# Editing a minibinder against a DUF465 domain-containing protein

A valine sits among lysines, an arginine and several acidic residues on one helix of the target, a bacterial DUF465 domain-containing protein. A 91-residue minibinder faces this partly greasy, partly charged surface with its second and third helices. All structures and binding effects described here are computed, and none is measured.

Target sequence: MLNEKHHLSIEFPEFREQIHLLKTTDPEFEKLHREYDELNDEIRRTELEIEAHSDEFLENLKKRRVQMKDTLYGMLQKAAEKSVES

Starting binder: MKEEAYFYLRKFEKVLDFLYEVHRKKEVLDNLEEKREEIFNYYSKIIKIIALLGPEDRKYYSKLIHSLFDEFHKVYFKIYHHNDLQSKANQ

That valine is target V66. Each round edits the parent sequence, meaning the best design so far, and is judged against it.

## Round 1: F69A

With F69A, predicted binding is far weaker. Binder F69, on helix 3, rests against target V66 and the neighboring K62 and K63, whose side chains have long hydrocarbon stems. Alanine is probably too small to cover this patch, and the variant has no reliable docking position.

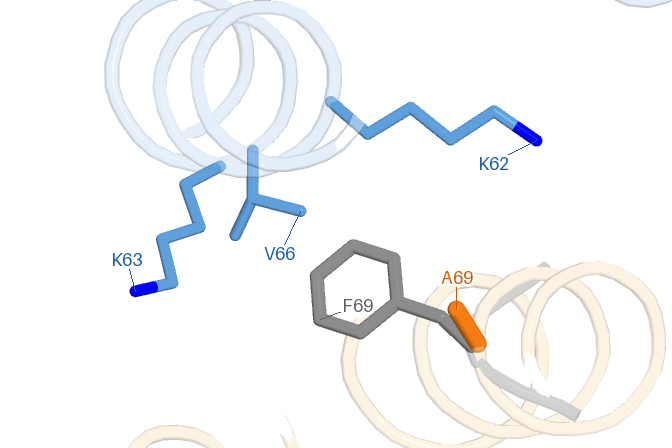
F69A is overlaid on the parent's pose, with the old side chain gray, the new one orange and target K62, K63 and V66 blue. The close-ups each come from a single predicted structure, whose polar contacts are dashed; a bond that most other predictions lack is treated as absent in the text.

## Round 2: R36E+D70I

R36E+D70I is much less likely to bind, by the model. Binder R36, on helix 2, forms a salt bridge with target D70. The binder's own D70, on helix 3, pairs with target K62 and R65, despite lying near target E47. Reversing one charge and removing the other plausibly costs all these bridges, though the two effects cannot be separated.

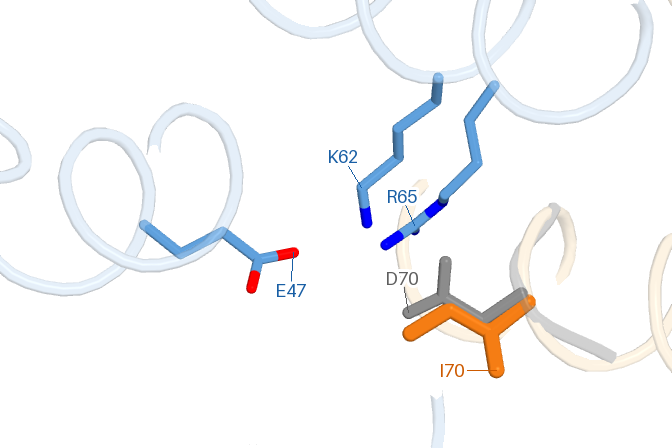
D70I is overlaid on the parent's pose beside target E47, K62 and R65.

## Round 3: H73W+H81V

The pair H73W+H81V is far inferior by the score. On binder helix 3, H73 touches target R65 and V66 and hydrogen-bonds to target K69, while H81 hydrogen-bonds to target Y73. Tryptophan may crowd the first site, and valine's side chain cannot hydrogen-bond at the second.

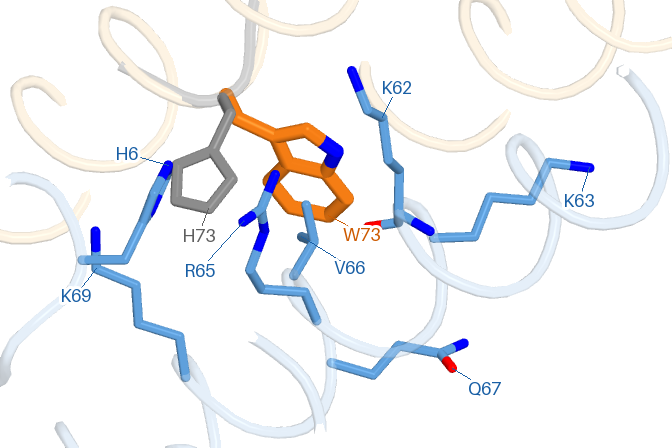
H73W is superimposed on the parent's pose near target R65, V66 and K69.

## Round 4: I47K+F77D

Predicted binding is much weaker after I47K+F77D. Binder I47, on helix 2, lies against target D55, E56 and E59, and binder F77, on helix 3, covers target V66, K69 and D70. Lysine might suit the acidic cluster, but aspartate replaces a broad ring with a charge that could repel target D70. Neither edit is tested alone.

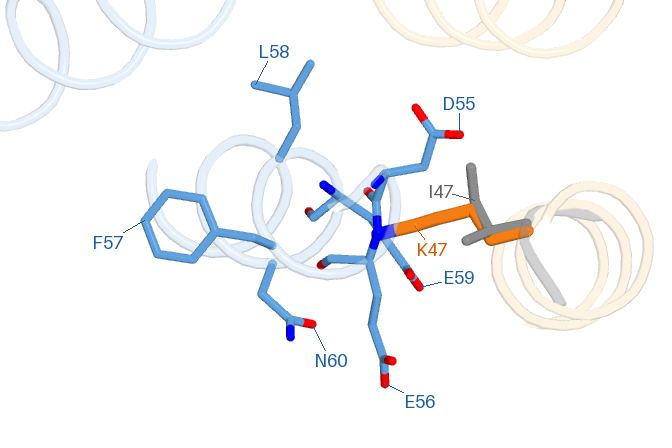
I47K is placed on the parent's pose beside target D55, E56 and E59.

## Round 5: R36K

R36K makes predicted binding stronger. Lysine keeps the salt bridge to target D70 with a more compact charged group. The only new proximity, binder E33 near target D70, should be repulsive, so the contacts do not explain the gain. R36K enters the parent sequence.

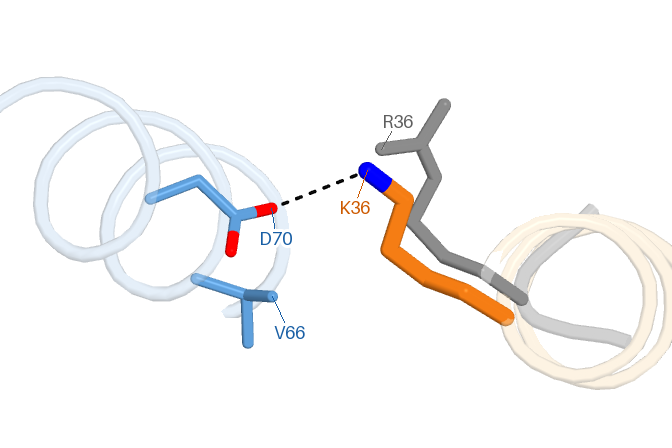
R36K is shown with target V66 and D70.

## Round 6: K36I

K36I leaves the design much less likely to bind, by the model. Isoleucine cannot form the salt bridge to target D70, and no dependable complex emerges. Since arginine and lysine both support docking, positive charge appears to matter here.

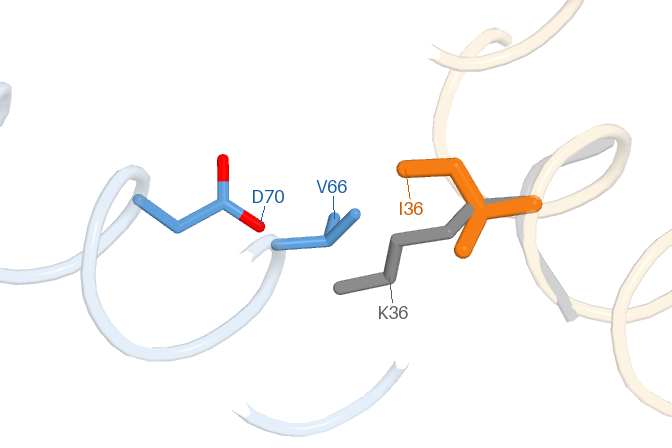
K36I is overlaid on the parent's pose near target V66 and D70.

## Round 7: H73Q+F77D

By the score, H73Q+F77D is far inferior. Glutamine could in principle keep a hydrogen bond to target K69, whereas aspartate again removes the ring covering target V66. Both variants carrying F77D fare badly, which casts suspicion on that edit without isolating it.

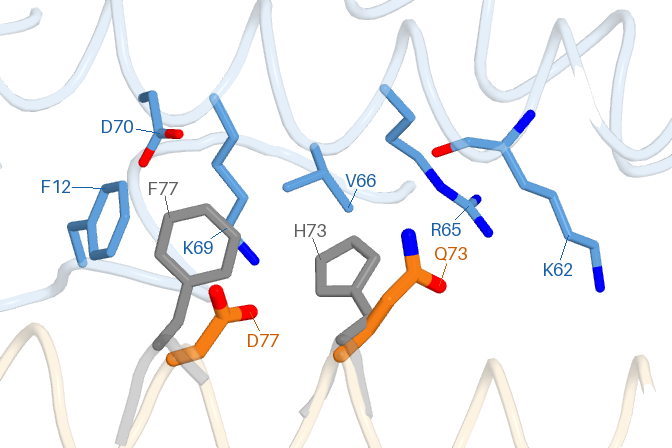
H73Q+F77D is placed on the parent's pose among target F12, R65, V66, K69 and D70.

## Round 8: K36I+F77W

K36I+F77W gives far weaker predicted binding. The binder again loses the lysine that pairs with target D70, while its ring beside target V66 grows. K36I is already very damaging alone, so this round says little about tryptophan.

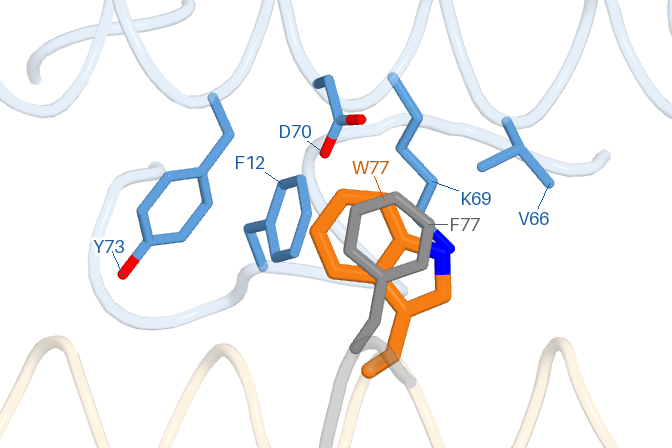
F77W is overlaid on the parent's pose near target F12, V66, K69, D70 and Y73.

## Round 9: K88L

K88L is far inferior by the score. Binder K88, near the end of helix 3, pairs with target E81 in the starting design but has no lasting contact in the current parent sequence. Leucine only grazes target E81. These contacts do not account for so large a drop.

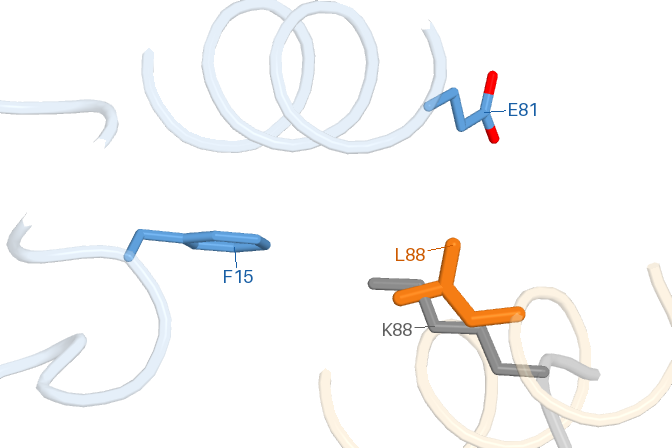
K88L is shown with target F15 and E81.

## Round 10: H81M+D84F

Predicted binding is essentially unchanged by H81M+D84F. In the current parent sequence, binder H81 hydrogen-bonds to target E14, and binder D84 to target Y73 and Q77. The methionine instead nestles against target loop residues F12, E14 and F15, and the phenylalanine meets target F15 and Q77. Binder Y76 also loses touch with target V66. New nonpolar contact may roughly offset these losses, and neither edit is kept.

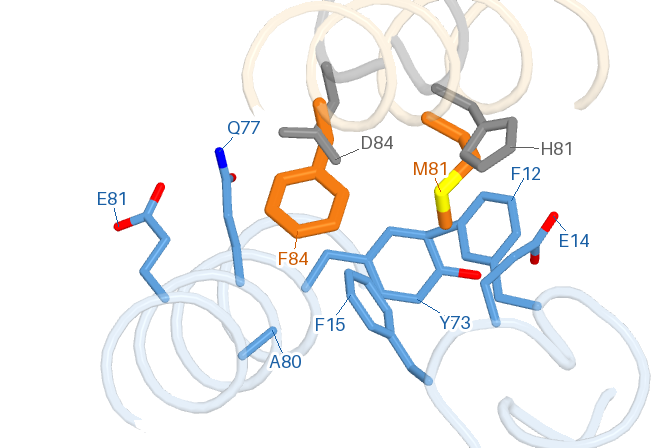
H81M+D84F is shown with target F12, E14, F15, Y73 and Q77.

## Round 11: S44K

The model rates S44K much less likely to bind. Binder S44, on helix 2, only brushes target E59 and K63. A long, positive side chain may lack room or repel target K63, but with no trustworthy pose the cause stays uncertain.

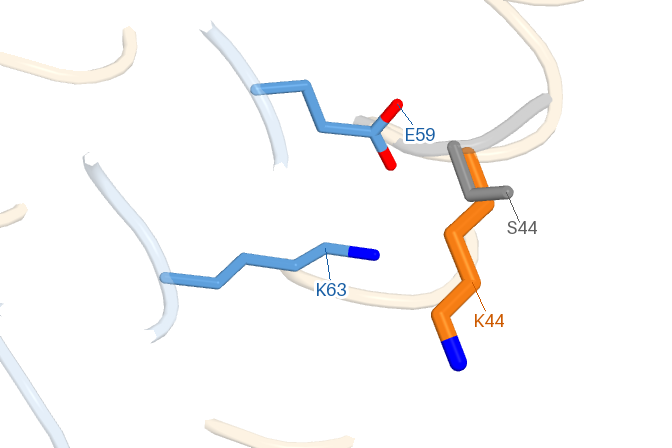
S44K is superimposed on the parent's pose beside target E59 and K63.

## Round 12: H66Y

With H66Y, predicted binding is much weaker. Binder H66, on helix 3, hydrogen-bonds to target D55 and leans on both that residue and target L58. Tyrosine holds its polar group farther out and probably cannot reproduce this fit.

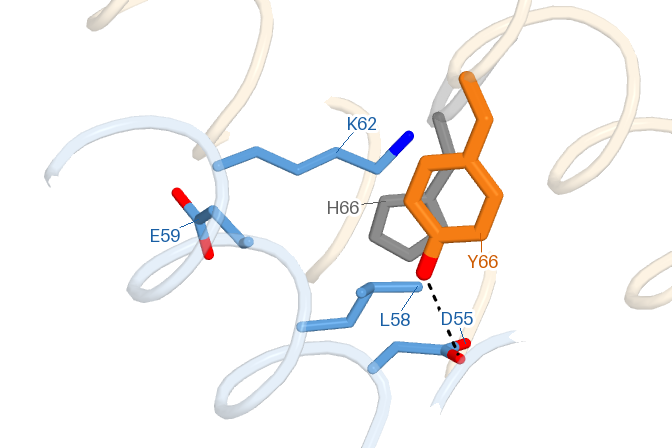
H66Y is shown with target D55, L58, E59 and K62.

## Round 13: H73E

H73E is more likely to bind, by the model. Glutamate keeps histidine's packing against target R65 and V66 and replaces a hydrogen bond to target K69 with salt bridges to both R65 and K69. This charge pairing apparently outweighs a new approach to the like-charged target E11 and lost packing between binder H66 and target D55. H73E joins R36K in the parent sequence.

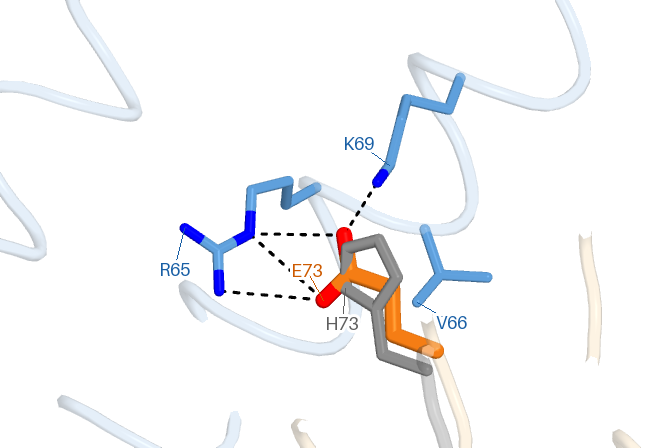
H73E is shown with target R65, V66 and K69.

## Round 14: Y43R

Y43R proves far inferior by the score. Binder Y43, on helix 2, lies across target E59 and K63. Arginine could attract the first but repel the second, so a neutral ring may suit this mixed pair better.

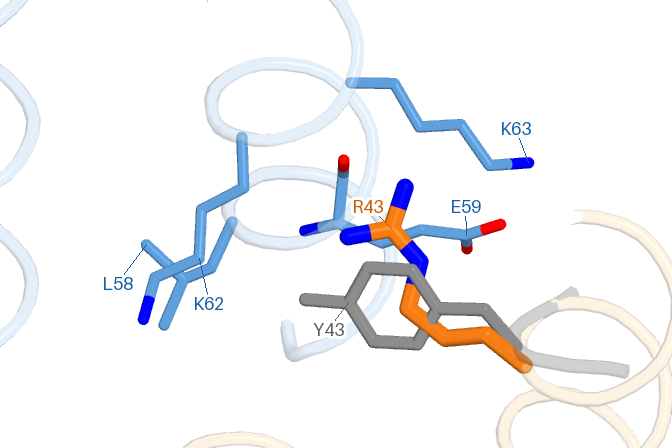
Y43R is overlaid on the parent's pose near target L58, E59, K62 and K63.

## Round 15: F69I+D70L

Predicted binding becomes far weaker with F69I+D70L. Isoleucine replaces the flat ring over target K62, K63 and V66 with a smaller, branched group, and leucine cannot form salt bridges to target K62 and R65. Either loss could explain why no convincing complex appears.

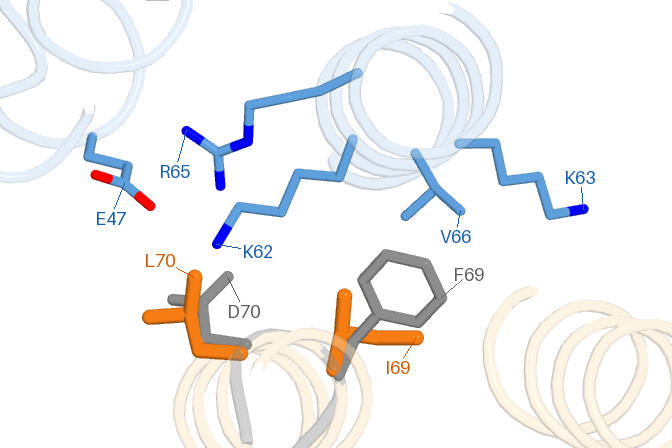
F69I+D70L is placed on the parent's pose among target E47, K62, K63, R65 and V66.

## Round 16: F77H

F77H is less likely to bind, by the model. In the parent sequence, binder F77 touches target F12, V66, K69 and D70, of which histidine retains only K69. Binder K36 also loses its salt bridge, and binder E73 its packing on target K69. Binder H66 and Y80 gain packing on target D55 and D70, respectively, but this seemingly fails to compensate for a smaller, more polar ring.

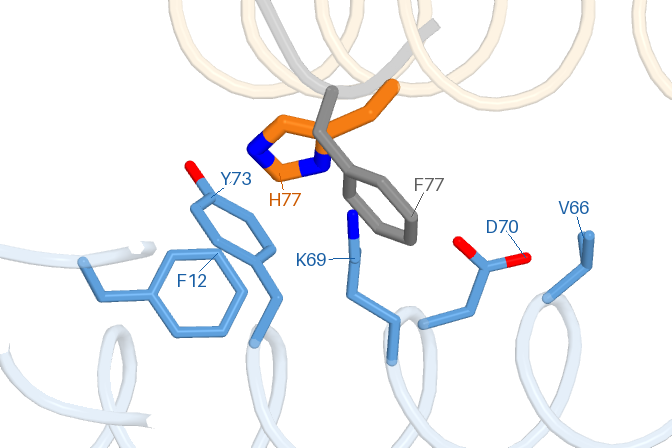
F77H is shown with target F12, V66, K69, D70 and Y73.

## Round 17: F69Y

F69Y yields weaker predicted binding. The ring stays against target K62 and V66, and the tyrosine hydrogen-bonds to the backbone of K62, but contact with target K63 disappears. Accommodating the hydroxyl may shift the ring, although the penalty is milder than with alanine.

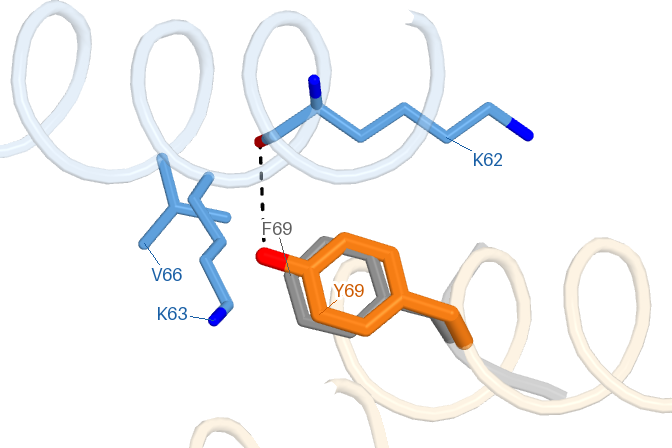
F69Y is shown with target K62, K63 and V66.

## Round 18: K36F+H81N

By the score, K36F+H81N is far inferior. Phenylalanine removes the charge facing target D70, and asparagine removes a ring that touches target E14 and hydrogen-bonds to target Y73. The result fits a need for positive charge at binder position 36, though H81N may contribute.

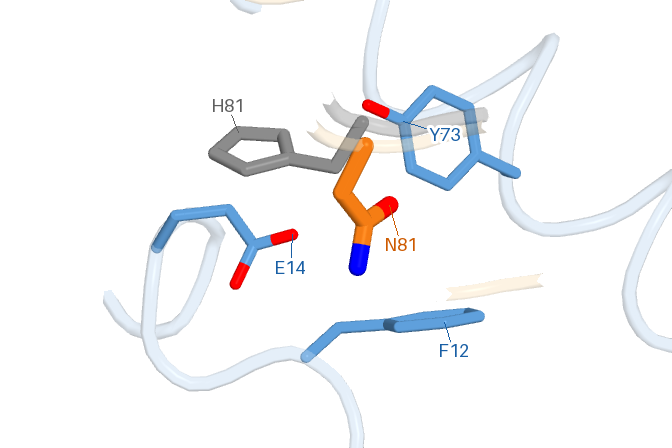
H81N is overlaid on the parent's pose beside target F12, E14 and Y73.

## Round 19: Y80K+D84F

With Y80K+D84F, predicted binding is stronger. On binder helix 3, K80 preserves tyrosine's contact with target Y73 and adds a salt bridge to target D70. Binder F84 trades aspartate's hydrogen bond to target Q77 for broader packing across target F15, Q77 and E81. Binder H66 and H81 also gain packing on target D55 and F15, respectively. Neither edit is tested alone, so the gain belongs to the pair, and both are kept.

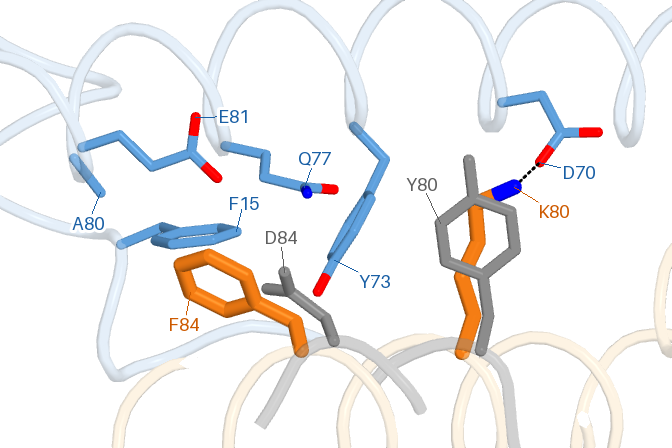
Y80K+D84F is shown with target F15, D70, Y73, Q77 and E81.

## R36K+H73E+Y80K+D84F

The best design overall carries these four edits, and its predicted binding is far stronger than that of the starting binder.

Final binder: MKEEAYFYLRKFEKVLDFLYEVHRKKEVLDNLEEKKEEIFNYYSKIIKIIALLGPEDRKYYSKLIHSLFDEFEKVYFKIKHHNFLQSKANQ

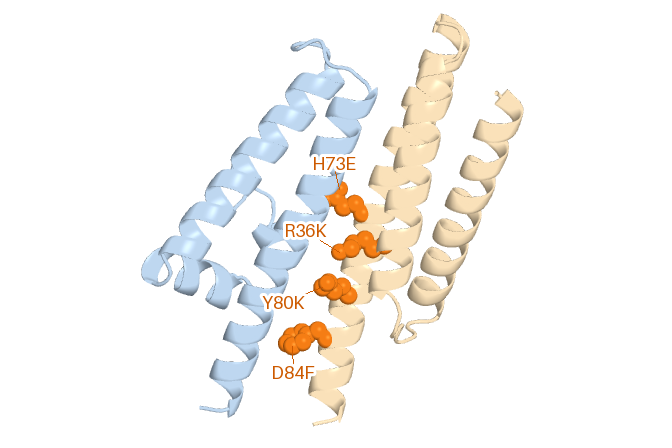
The whole final complex shows the target in pale blue and the binder in pale orange, with side chains that differ from the start as orange spheres.

## What this target wants from a binder

The predictions favor an aromatic center, with binder F40, F69 and F77 surrounding target V66. Toward one end, binder Y43 and I47 pack along the target helix, while binder S62 and H66 hydrogen-bond to target D55. At the other, the best design sets binder H81 and F84 against target F15.

Around that center, the model prefers complementary charges: acidic side chains at binder positions 70 and 73 for target K62, R65 and K69, and a positive one at binder position 36 for target D70, joined in the best design by binder K80.

The predictions argue against shrinking binder F69 or F77 or making them more polar, removing the charge at binder position 36, placing long positive side chains at binder positions 43 or 44, and replacing binder H66 with tyrosine. Leucine at binder position 88 is also disfavored, for reasons the contacts leave open.